# A nanobody against a bacterial ParE-like toxin domain

The surface this nanobody covers on its target, a bacterial ParE-like toxin domain-containing protein, combines a largely hydrophobic patch of β-strands with helical segments from both ends of the chain. The helices add charged side chains to the site.

Target sequence: MISHTTDRFRKALKELPDHIQHQAKVAFELWKKNPYHPSLRFKQIHSSKPIYSVRIGRGYRAIGVQEDEVMIWFWIGSHADYDKLITQI

Starting nanobody: QVQLQESGGGLVQAGGSLRLSCAASGSYIALMIFDWDRQAPGKQRELVATINILGRTKYADSVKGRFTISRDNAKNTVYLQMNSLKPEDTAVYYCNAPSVASLRSDIRYWGQGTQVTVSS

Predicted starting complex, target first:
Amino acid sequence: MISHTTDRFRKALKELPDHIQHQAKVAFELWKKNPYHPSLRFKQIHSSKPIYSVRIGRGYRAIGVQEDEVMIWFWIGSHADYDKLITQI
Amino acid sequence: QVQLQESGGGLVQAGGSLRLSCAASGSYIALMIFDWDRQAPGKQRELVATINILGRTKYADSVKGRFTISRDNAKNTVYLQMNSLKPEDTAVYYCNAPSVASLRSDIRYWGQGTQVTVSS
């Protein structure tokens, strides 16, 4: 499965601490090799639509949408913001 | 596959108020980031306000304290409350957003626009 990021995702990532930016890179490289690696906590977060999340370090998550053979990462934020977001979808 | 339609524009006296609405239909509306832009005759389009998927907002300096962007995800609608209107606010106002899957934020869905005219 091919992985892309939106430019809004990349802008949000740049506003995070440098160590989180590094952890995101590591997580996405691992996801490309083995998306089921336990550290990623890769899971579908919508009951019917192909919306997924992965863990980025201890306190962050990223959200993507799958279209065909492509995962498009469009959101990254704190776990607290993630918890609020998932109650709205 | 997303459609946006603005409403609520019109003619208003300086110092008055208007509330614009942007009705959205299509997939993943609650996950989209929405902007209001405006374009006056002979001028470049400018960003007025933005609201992210968590409801956090940013504003152009020229409208801070006067305009409020908000969203109602249950109704798939974004609003722009415009108070203390000035003749300089006269423009066509556009609701716009990228799709969730768009790799570039400059590739966006746009409404048809709604005219706001502020008379002195």
């Amino acid at each position: 499965m091919i992985s892309h990021t939106t430019d809004r995702f990349r802008k949000a990532l740049k506003e995070l601490p440098d160590h989180i930016q590094h952890q995101a890179k590591v997580a996405f490289e691992l996801w490309k090799k083995n998306p089921y690696h336990p550290s990623l906590r890769f899971k579908q977060i919508h009951s019917s639509k192909p919306i997924y999340s992965v863990r980025i370090g201890r306190g962050y998550r990223a959200i993507g949408v799958q279209e065909d053979e492509v995962m498009i990462w469009f959101w990254i934020g704190s776990h607290a913001d993630y918890d609020k977001l998932i109650t709205q979808i | 596959q997303v459609q946006l339609q603005e409403s609520g524009g019109g003619l208003v006296q300086a110092g008055g108020s208007l509330r614009l609405s942007c009705a959205a239909s299509g997939s993943y509306i609650a996950l989209m980031i929405f902007d209001w832009d405006r374009q006056a005759p002979g001028k470049q389009r400018e960003l007025v306000a933005t609201i992210n998927i968590l409801g956090r907002t940013k504003y152009a300096d020229s409208v801070k304290g006067r305009f409020t962007i908000s969203r109602d995800n249950a109704k798939n609608t974004v609003y722009l409350q415009m108070n203390s209107l000035k003749p300089e606010d006269t423009a066509v106002y556009y609701c716009n957003a990228p799709s969730v899957a768009s790799l570039r934020s400059d590739i966006r869905y746009w409404g048809q626009g709604t005219q706001v005219t502020v008379s002195s």

Residues are numbered sequentially along each chain, not by an antibody scheme. Each mutant is built on the best design so far, called the baseline, and compared with it. Every gain, loss or lack of change described here, like every structure, is estimated by computation rather than measured.

In the starting design, CDR1 residues Y28 and L31 lie against target K49, I51, V65, F74 and I89, while I33 and D35 meet target R8. CDR2 covers the target's C-terminal helix around D81, K84 and L85. CDR3 runs over the strands and reaches target D7 and R8.

## CDR1 and CDR2 near the target's C-terminus

The CDR1 mutant A30→F underperforms the starting design in silico. The alanine only grazes target Q88, whereas the phenylalanine rests against target H46, K49 and I89. Meanwhile, neighbouring binder L31 loses its contact with I89. The ring may be competing with the leucine for that surface, so its added contacts need not mean a better fit. A30 stays.

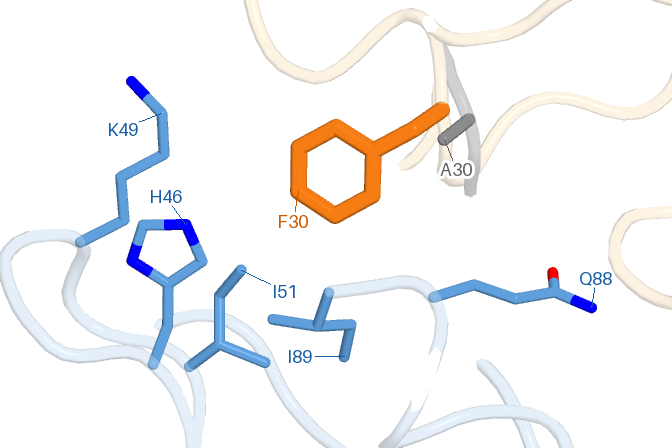
A30→F, with the old side chain in gray, the new one in orange, and target H46, K49, I51, Q88 and I89 in blue. Throughout, dashed lines are the polar contacts of just the one model drawn; a bond that most other predictions lack is treated as absent in the text.

With R56→Y in CDR2, the nanobody is about as likely to bind as before, by the model. The arginine forms a salt bridge with target D81, which the tyrosine scarcely reaches. This suggests that the bridge contributes little, as is common for ion pairs that compete with water. The mutation is not carried forward.

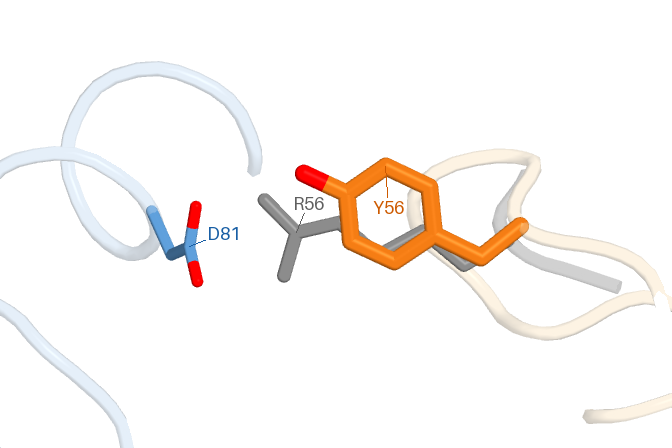
R56→Y beside target D81.

L31→I, in CDR1, makes binding far less likely, by the model. The leucine sits against target F74 and I89, but the isoleucine mutant cannot be placed on the target with any certainty, leaving no new contacts to interpret. The two side chains are equal in size and differ in where they branch, so shape may matter here. The starting design remains the baseline.

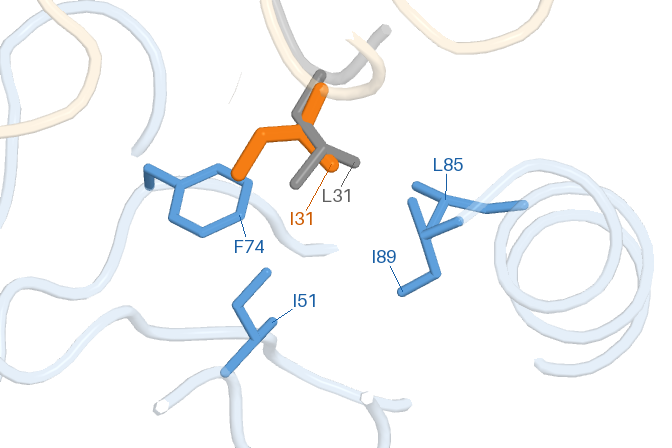
L31→I among target I51, F74, L85 and I89.

## The target's N-terminal and C-terminal helices

In CDR3, P98→Q outperforms the baseline in silico. The proline has no lasting contact with the target, while the glutamine hydrogen-bonds to target R8, whose guanidinium group is a good donor for an amide oxygen.

The rest of the interface shifts too. Binder Y28 gains a hydrogen bond to target H46, framework N73 gains one to the backbone of target Q88, and binder V100 settles against R8. Binder Y28, L31 and I53 lose their packing with target V65, I89 and W75, respectively. The benefit could come from the bond to R8, from releasing proline's constraint on the loop, or both. Q98 enters the baseline.

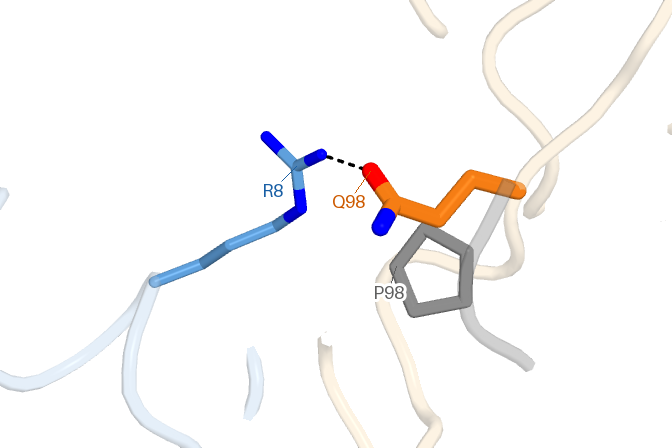
P98→Q beside target R8.

Shortening a CDR2 side chain with L54→V gives a mutant that underperforms badly in silico. The leucine lies along target D81, K84 and L85, and its backbone hydrogen-bonds to K84. Valine retains only the contact with L85, and binder Y28 also loses its bond to target H46. Leucine's reach is probably needed to span this helix, and L54 is kept.

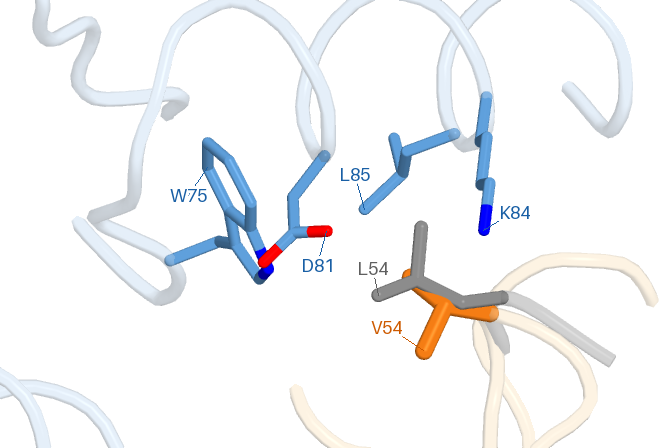
L54→V with target W75, D81, K84 and L85.

Next door, I53→H leaves the nanobody much less likely to bind, by the model. The isoleucine makes hydrophobic contact with target L85. No reliable arrangement of the complex emerges for the histidine mutant, so any explanation is tentative, but a flat, polar ring may be a poor partner for that aliphatic surface. The baseline keeps I53.

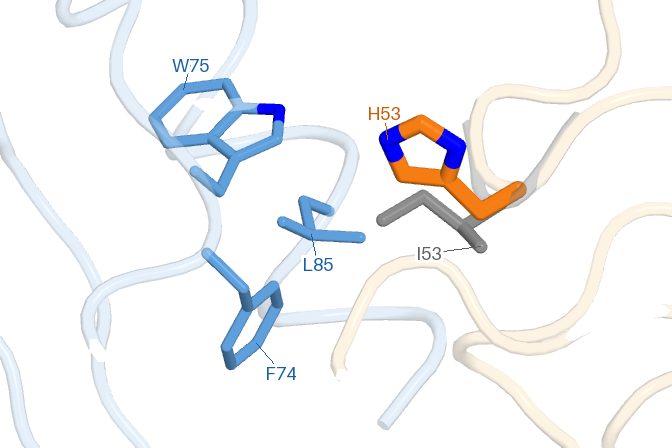
I53→H with target F74, W75 and L85.

The CDR3 mutation S105→L underperforms in silico. Serine hydrogen-bonds to target D7, whereas leucine finds no stable contact with the target. A hydrocarbon side chain cannot donate a hydrogen bond to a carboxylate, and losing that pairing is the likely cost. The serine stays.

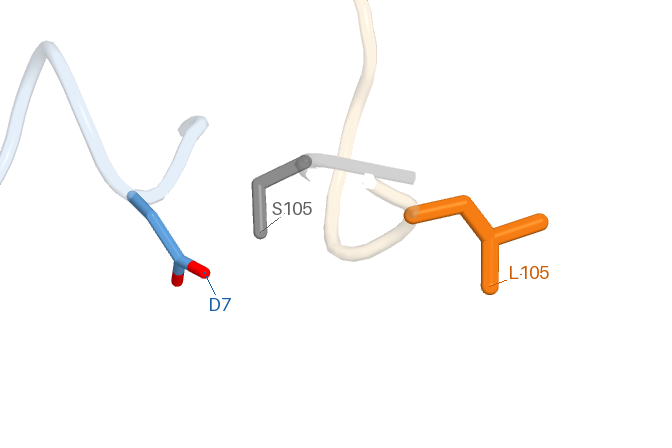
S105→L beside target D7.

## The strand patch, the periphery and the area around target R8

By the model, the CDR3 mutant A101→V is more likely to bind. In the current baseline the alanine touches target F74, and valine extends that contact to target V65. Binder Y28 regains V65 and binder L31 regains target I89, although Y28 gives up its hydrogen bond to target H46. The extra methyl groups appear to fill out the hydrophobic patch on the strands. V101 joins Q98 in the baseline.

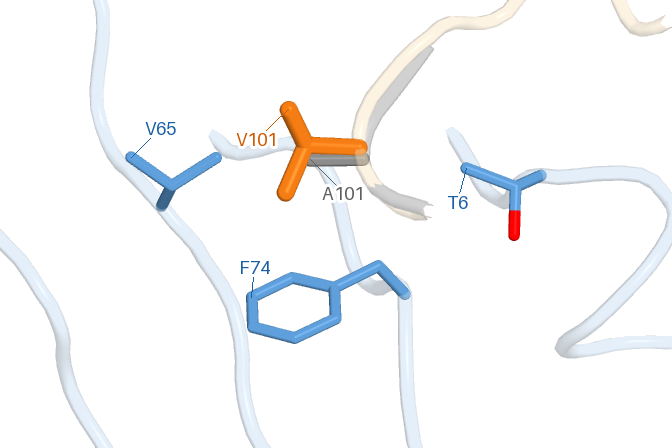
A101→V with target T6, V65 and F74.

At the adjacent position, V100→S outperforms this new baseline in silico. The valine presses against target R8 and F74, while the serine only brushes target T6 and F74. The contacts do not explain the gain, though a small polar residue might suit the loop's conformation or its exposure to water. The baseline now carries Q98, S100 and V101.

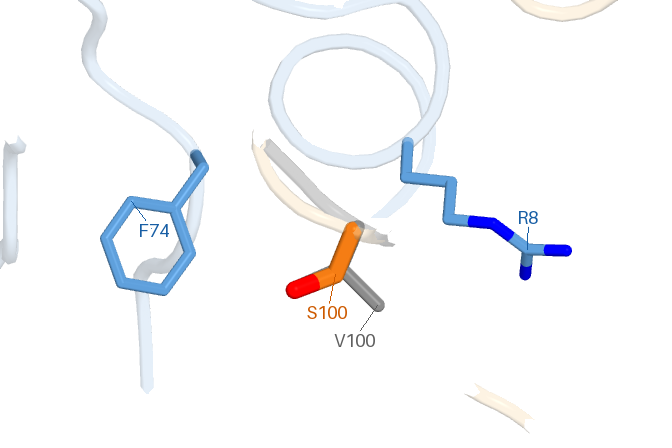
V100→S with target R8 and F74.

K58→N, in CDR2, makes no appreciable difference in silico. Neither lysine nor asparagine keeps up any contact with the target, which is consistent with a position outside the interface where removing a charge has little effect. K58 is retained.

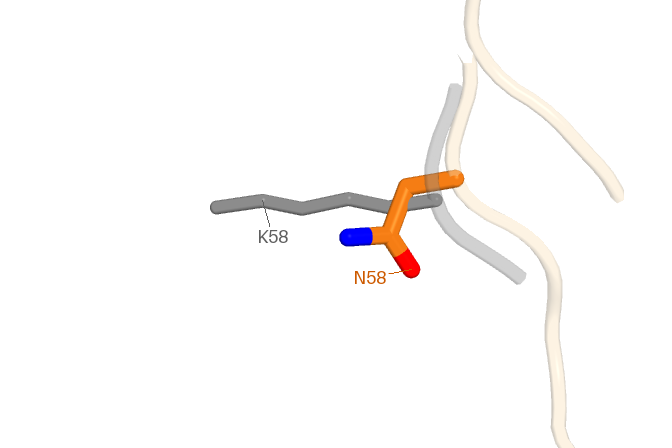
K58→N, with no target residue close enough to be drawn.

Back in CDR3, the Q98→S mutant performs on a par with the baseline in silico. Serine hydrogen-bonds to target R8, as glutamine does. Further along the loop, binder L103 trades its packing with target H4 and I72 for a backbone-to-backbone hydrogen bond with target D7. Binder S105 gains a backbone bond to D7 and shifts its packing from D7 to R8. Either polar residue seems to serve at position 98, and the baseline keeps glutamine.

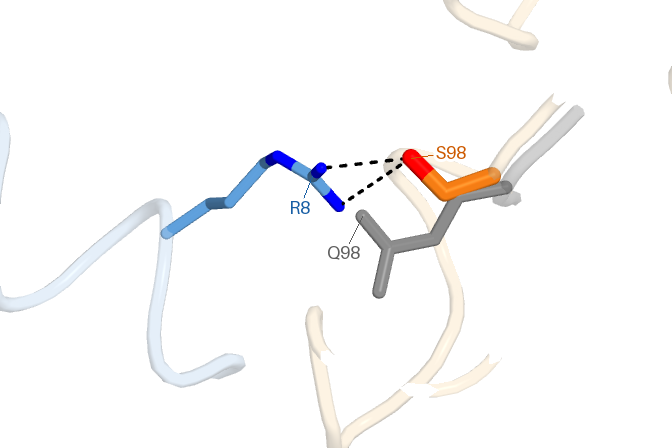
Q98→S beside target R8.

Binding becomes less likely, by the model, with I33→Q in CDR1. Isoleucine lies against target R8, and glutamine replaces that packing with a hydrogen bond. Arginine offers a hydrocarbon stem as well as a charged tip, and a bond from a neutral amide may not repay the lost packing and the cost of shedding water. I33 stays.

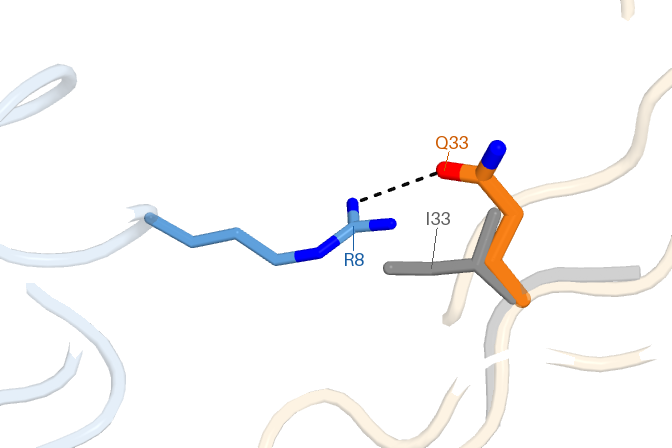
I33→Q beside target R8.

S102→I, in CDR3, underperforms by a wide margin in silico. Both serine and isoleucine make only glancing contact with target T6, so the interface contacts do not account for the drop. One possibility is that a bulky, β-branched residue disfavours the shape the loop needs. The mutation is dropped.

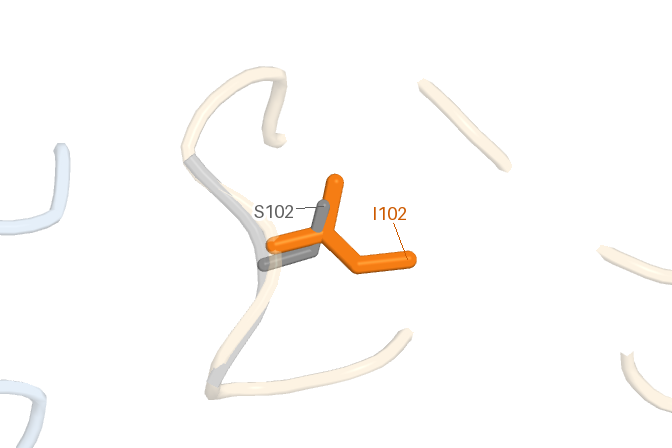
S102→I, with no target residue near enough to appear.

## Hydrophobic surfaces and their charged borders

Enlarging a CDR1 side chain with L31→W makes the design less likely to bind, by the model. Tryptophan keeps leucine's contacts with target F74 and I89 and adds target I51, I63 and L85. However, binder N73 loses its hydrogen bond to the backbone of target Q88, and binder V101 comes away from target V65. The large ring may fit at the expense of other parts of the interface. Since isoleucine also fares poorly, the site seems to prefer leucine's particular shape, and L31 remains.

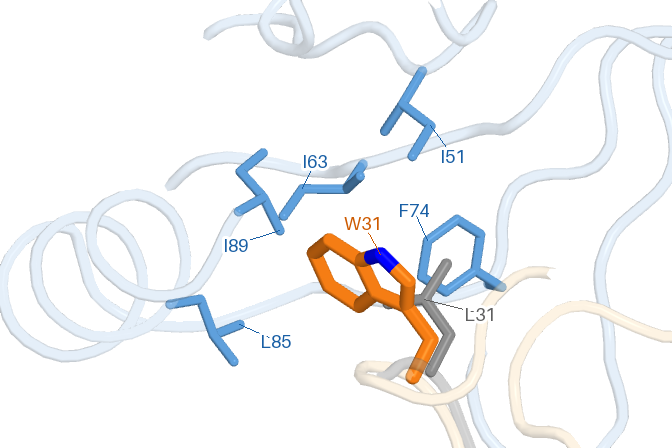
L31→W among target I51, I63, F74, L85 and I89.

In silico, the CDR3 mutant S105→D underperforms the baseline. Serine both touches target D7 and hydrogen-bonds to it, whereas aspartate puts a negative charge beside that carboxylate. Repulsion probably contributes, but aspartate also shares a shortcoming with the leucine tried earlier: neither has a hydroxyl to offer D7. S105 is kept.

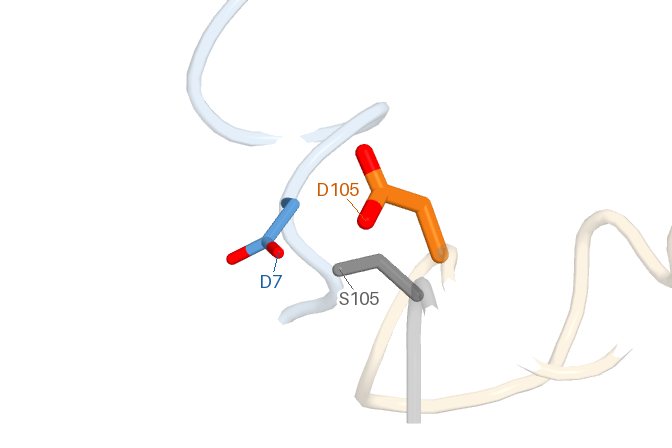
S105→D beside target D7.

L103→M, also in CDR3, lowers the modelled likelihood of binding. Leucine nestles against target H4, T6 and I72, and methionine keeps these partners while adding target T5. The contacts give no clear reason for the decline, although holding the more flexible methionine in one conformation may cost more. The baseline retains L103.

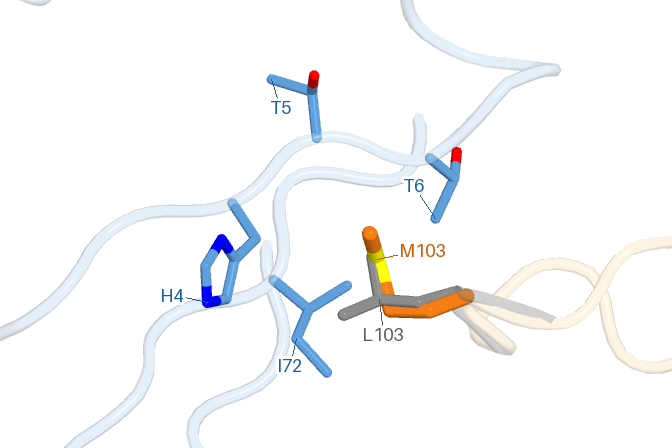
L103→M with target H4, T5, T6 and I72.

The CDR2 mutant L54→A is far less likely to bind, by the model. Leucine's packing along target D81, K84 and L85 disappears, as does its backbone bond to K84, and alanine merely skims target L85 and Q88. Binder I53 picks up target F74, while binder Y28 loses target I51. As with valine, the side chain appears too short to cover the helix. L54 stays.

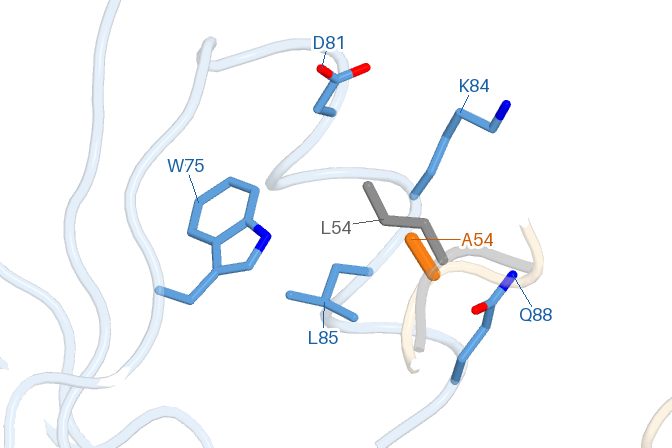
L54→A with target W75, D81, K84, L85 and Q88.

With Y28→V in CDR1, the nanobody underperforms sharply in silico. Tyrosine stretches across target K49, I51 and V65, but valine reaches only K49. The aromatic ring probably ties CDR1 to the hydrophobic strand residues, which a short side chain cannot do from this position. Y28 is retained.

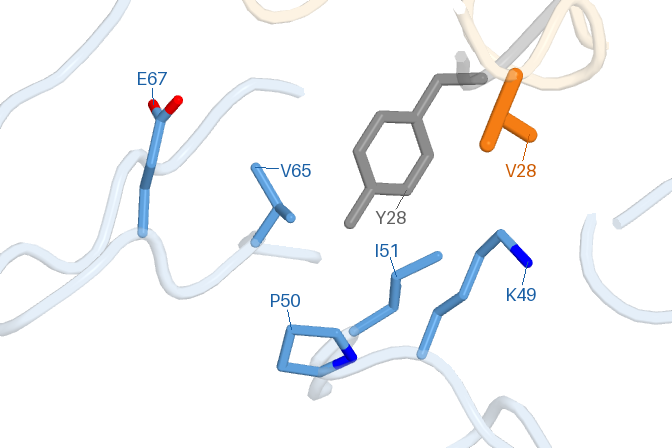
Y28→V with target K49, P50, I51, V65 and E67.

I33→D, in CDR1, leaves the modelled likelihood of binding essentially unchanged. Isoleucine's packing against target R8 gives way to a salt bridge with the same residue. A full negative charge may compensate for the lost packing where glutamine's neutral hydrogen bond does not. With no clear gain, the baseline keeps I33.

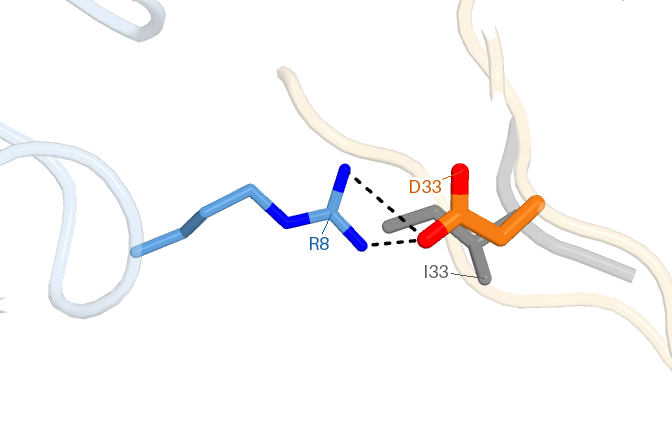
I33→D beside target R8.

## The whole interface

The best design overall carries P98→Q, V100→S and A101→V, all in CDR3. By the model, it is far more likely to bind than the starting nanobody, and its interface is predicted with moderate confidence.

Final nanobody: QVQLQESGGGLVQAGGSLRLSCAASGSYIALMIFDWDRQAPGKQRELVATINILGRTKYADSVKGRFTISRDNAKNTVYLQMNSLKPEDTAVYYCNAQSSVSLRSDIRYWGQGTQVTVSS

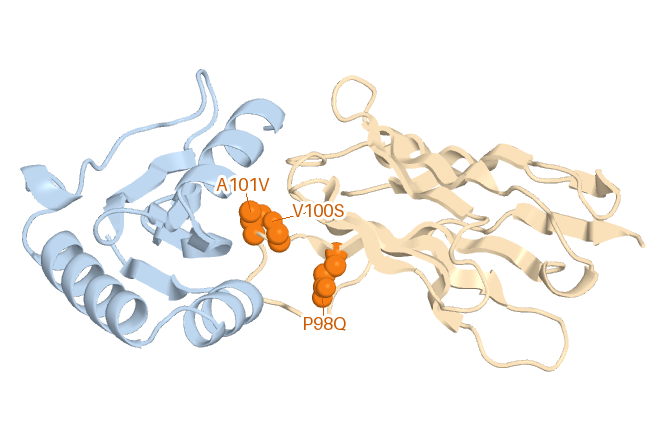
The final complex, with the target in pale blue, the binder in pale orange, and the changed side chains Q98, S100 and V101 as orange spheres.

The predictions favor a binder that covers this target's nonpolar surfaces with side chains of closely matched shape. Binder position 28 does best with an aromatic ring that reaches target I51 and V65, and position 31 with leucine against target F74 and I89. On the C-terminal helix, binder I53 and L54 cover target L85, with the leucine extending to D81 and K84. In CDR3, valine at 101 suits target V65 and F74, and leucine at 103 suits target H4, T6 and I72.

Around the target's N-terminal helix, the predictions favor specific polar partners: glutamine or serine at binder position 98 for target R8, and serine at 105 for target D7. Binder position 33 can meet R8 with either isoleucine's packing or aspartate's charge. Serine is preferred to the branched hydrophobic residues compared with it at 100 and 102, while 56 and 58 tolerate the changes tried.

The changes to avoid, by the same predictions, are shortening binder residues 28 or 54, reshaping the leucines at 31 and 103, adding bulk at 30 or 102, and placing histidine at 53, glutamine at 33, or a hydrophobic or acidic residue at 105. Touching more of the target is not enough in itself, especially when a larger side chain displaces contacts made elsewhere.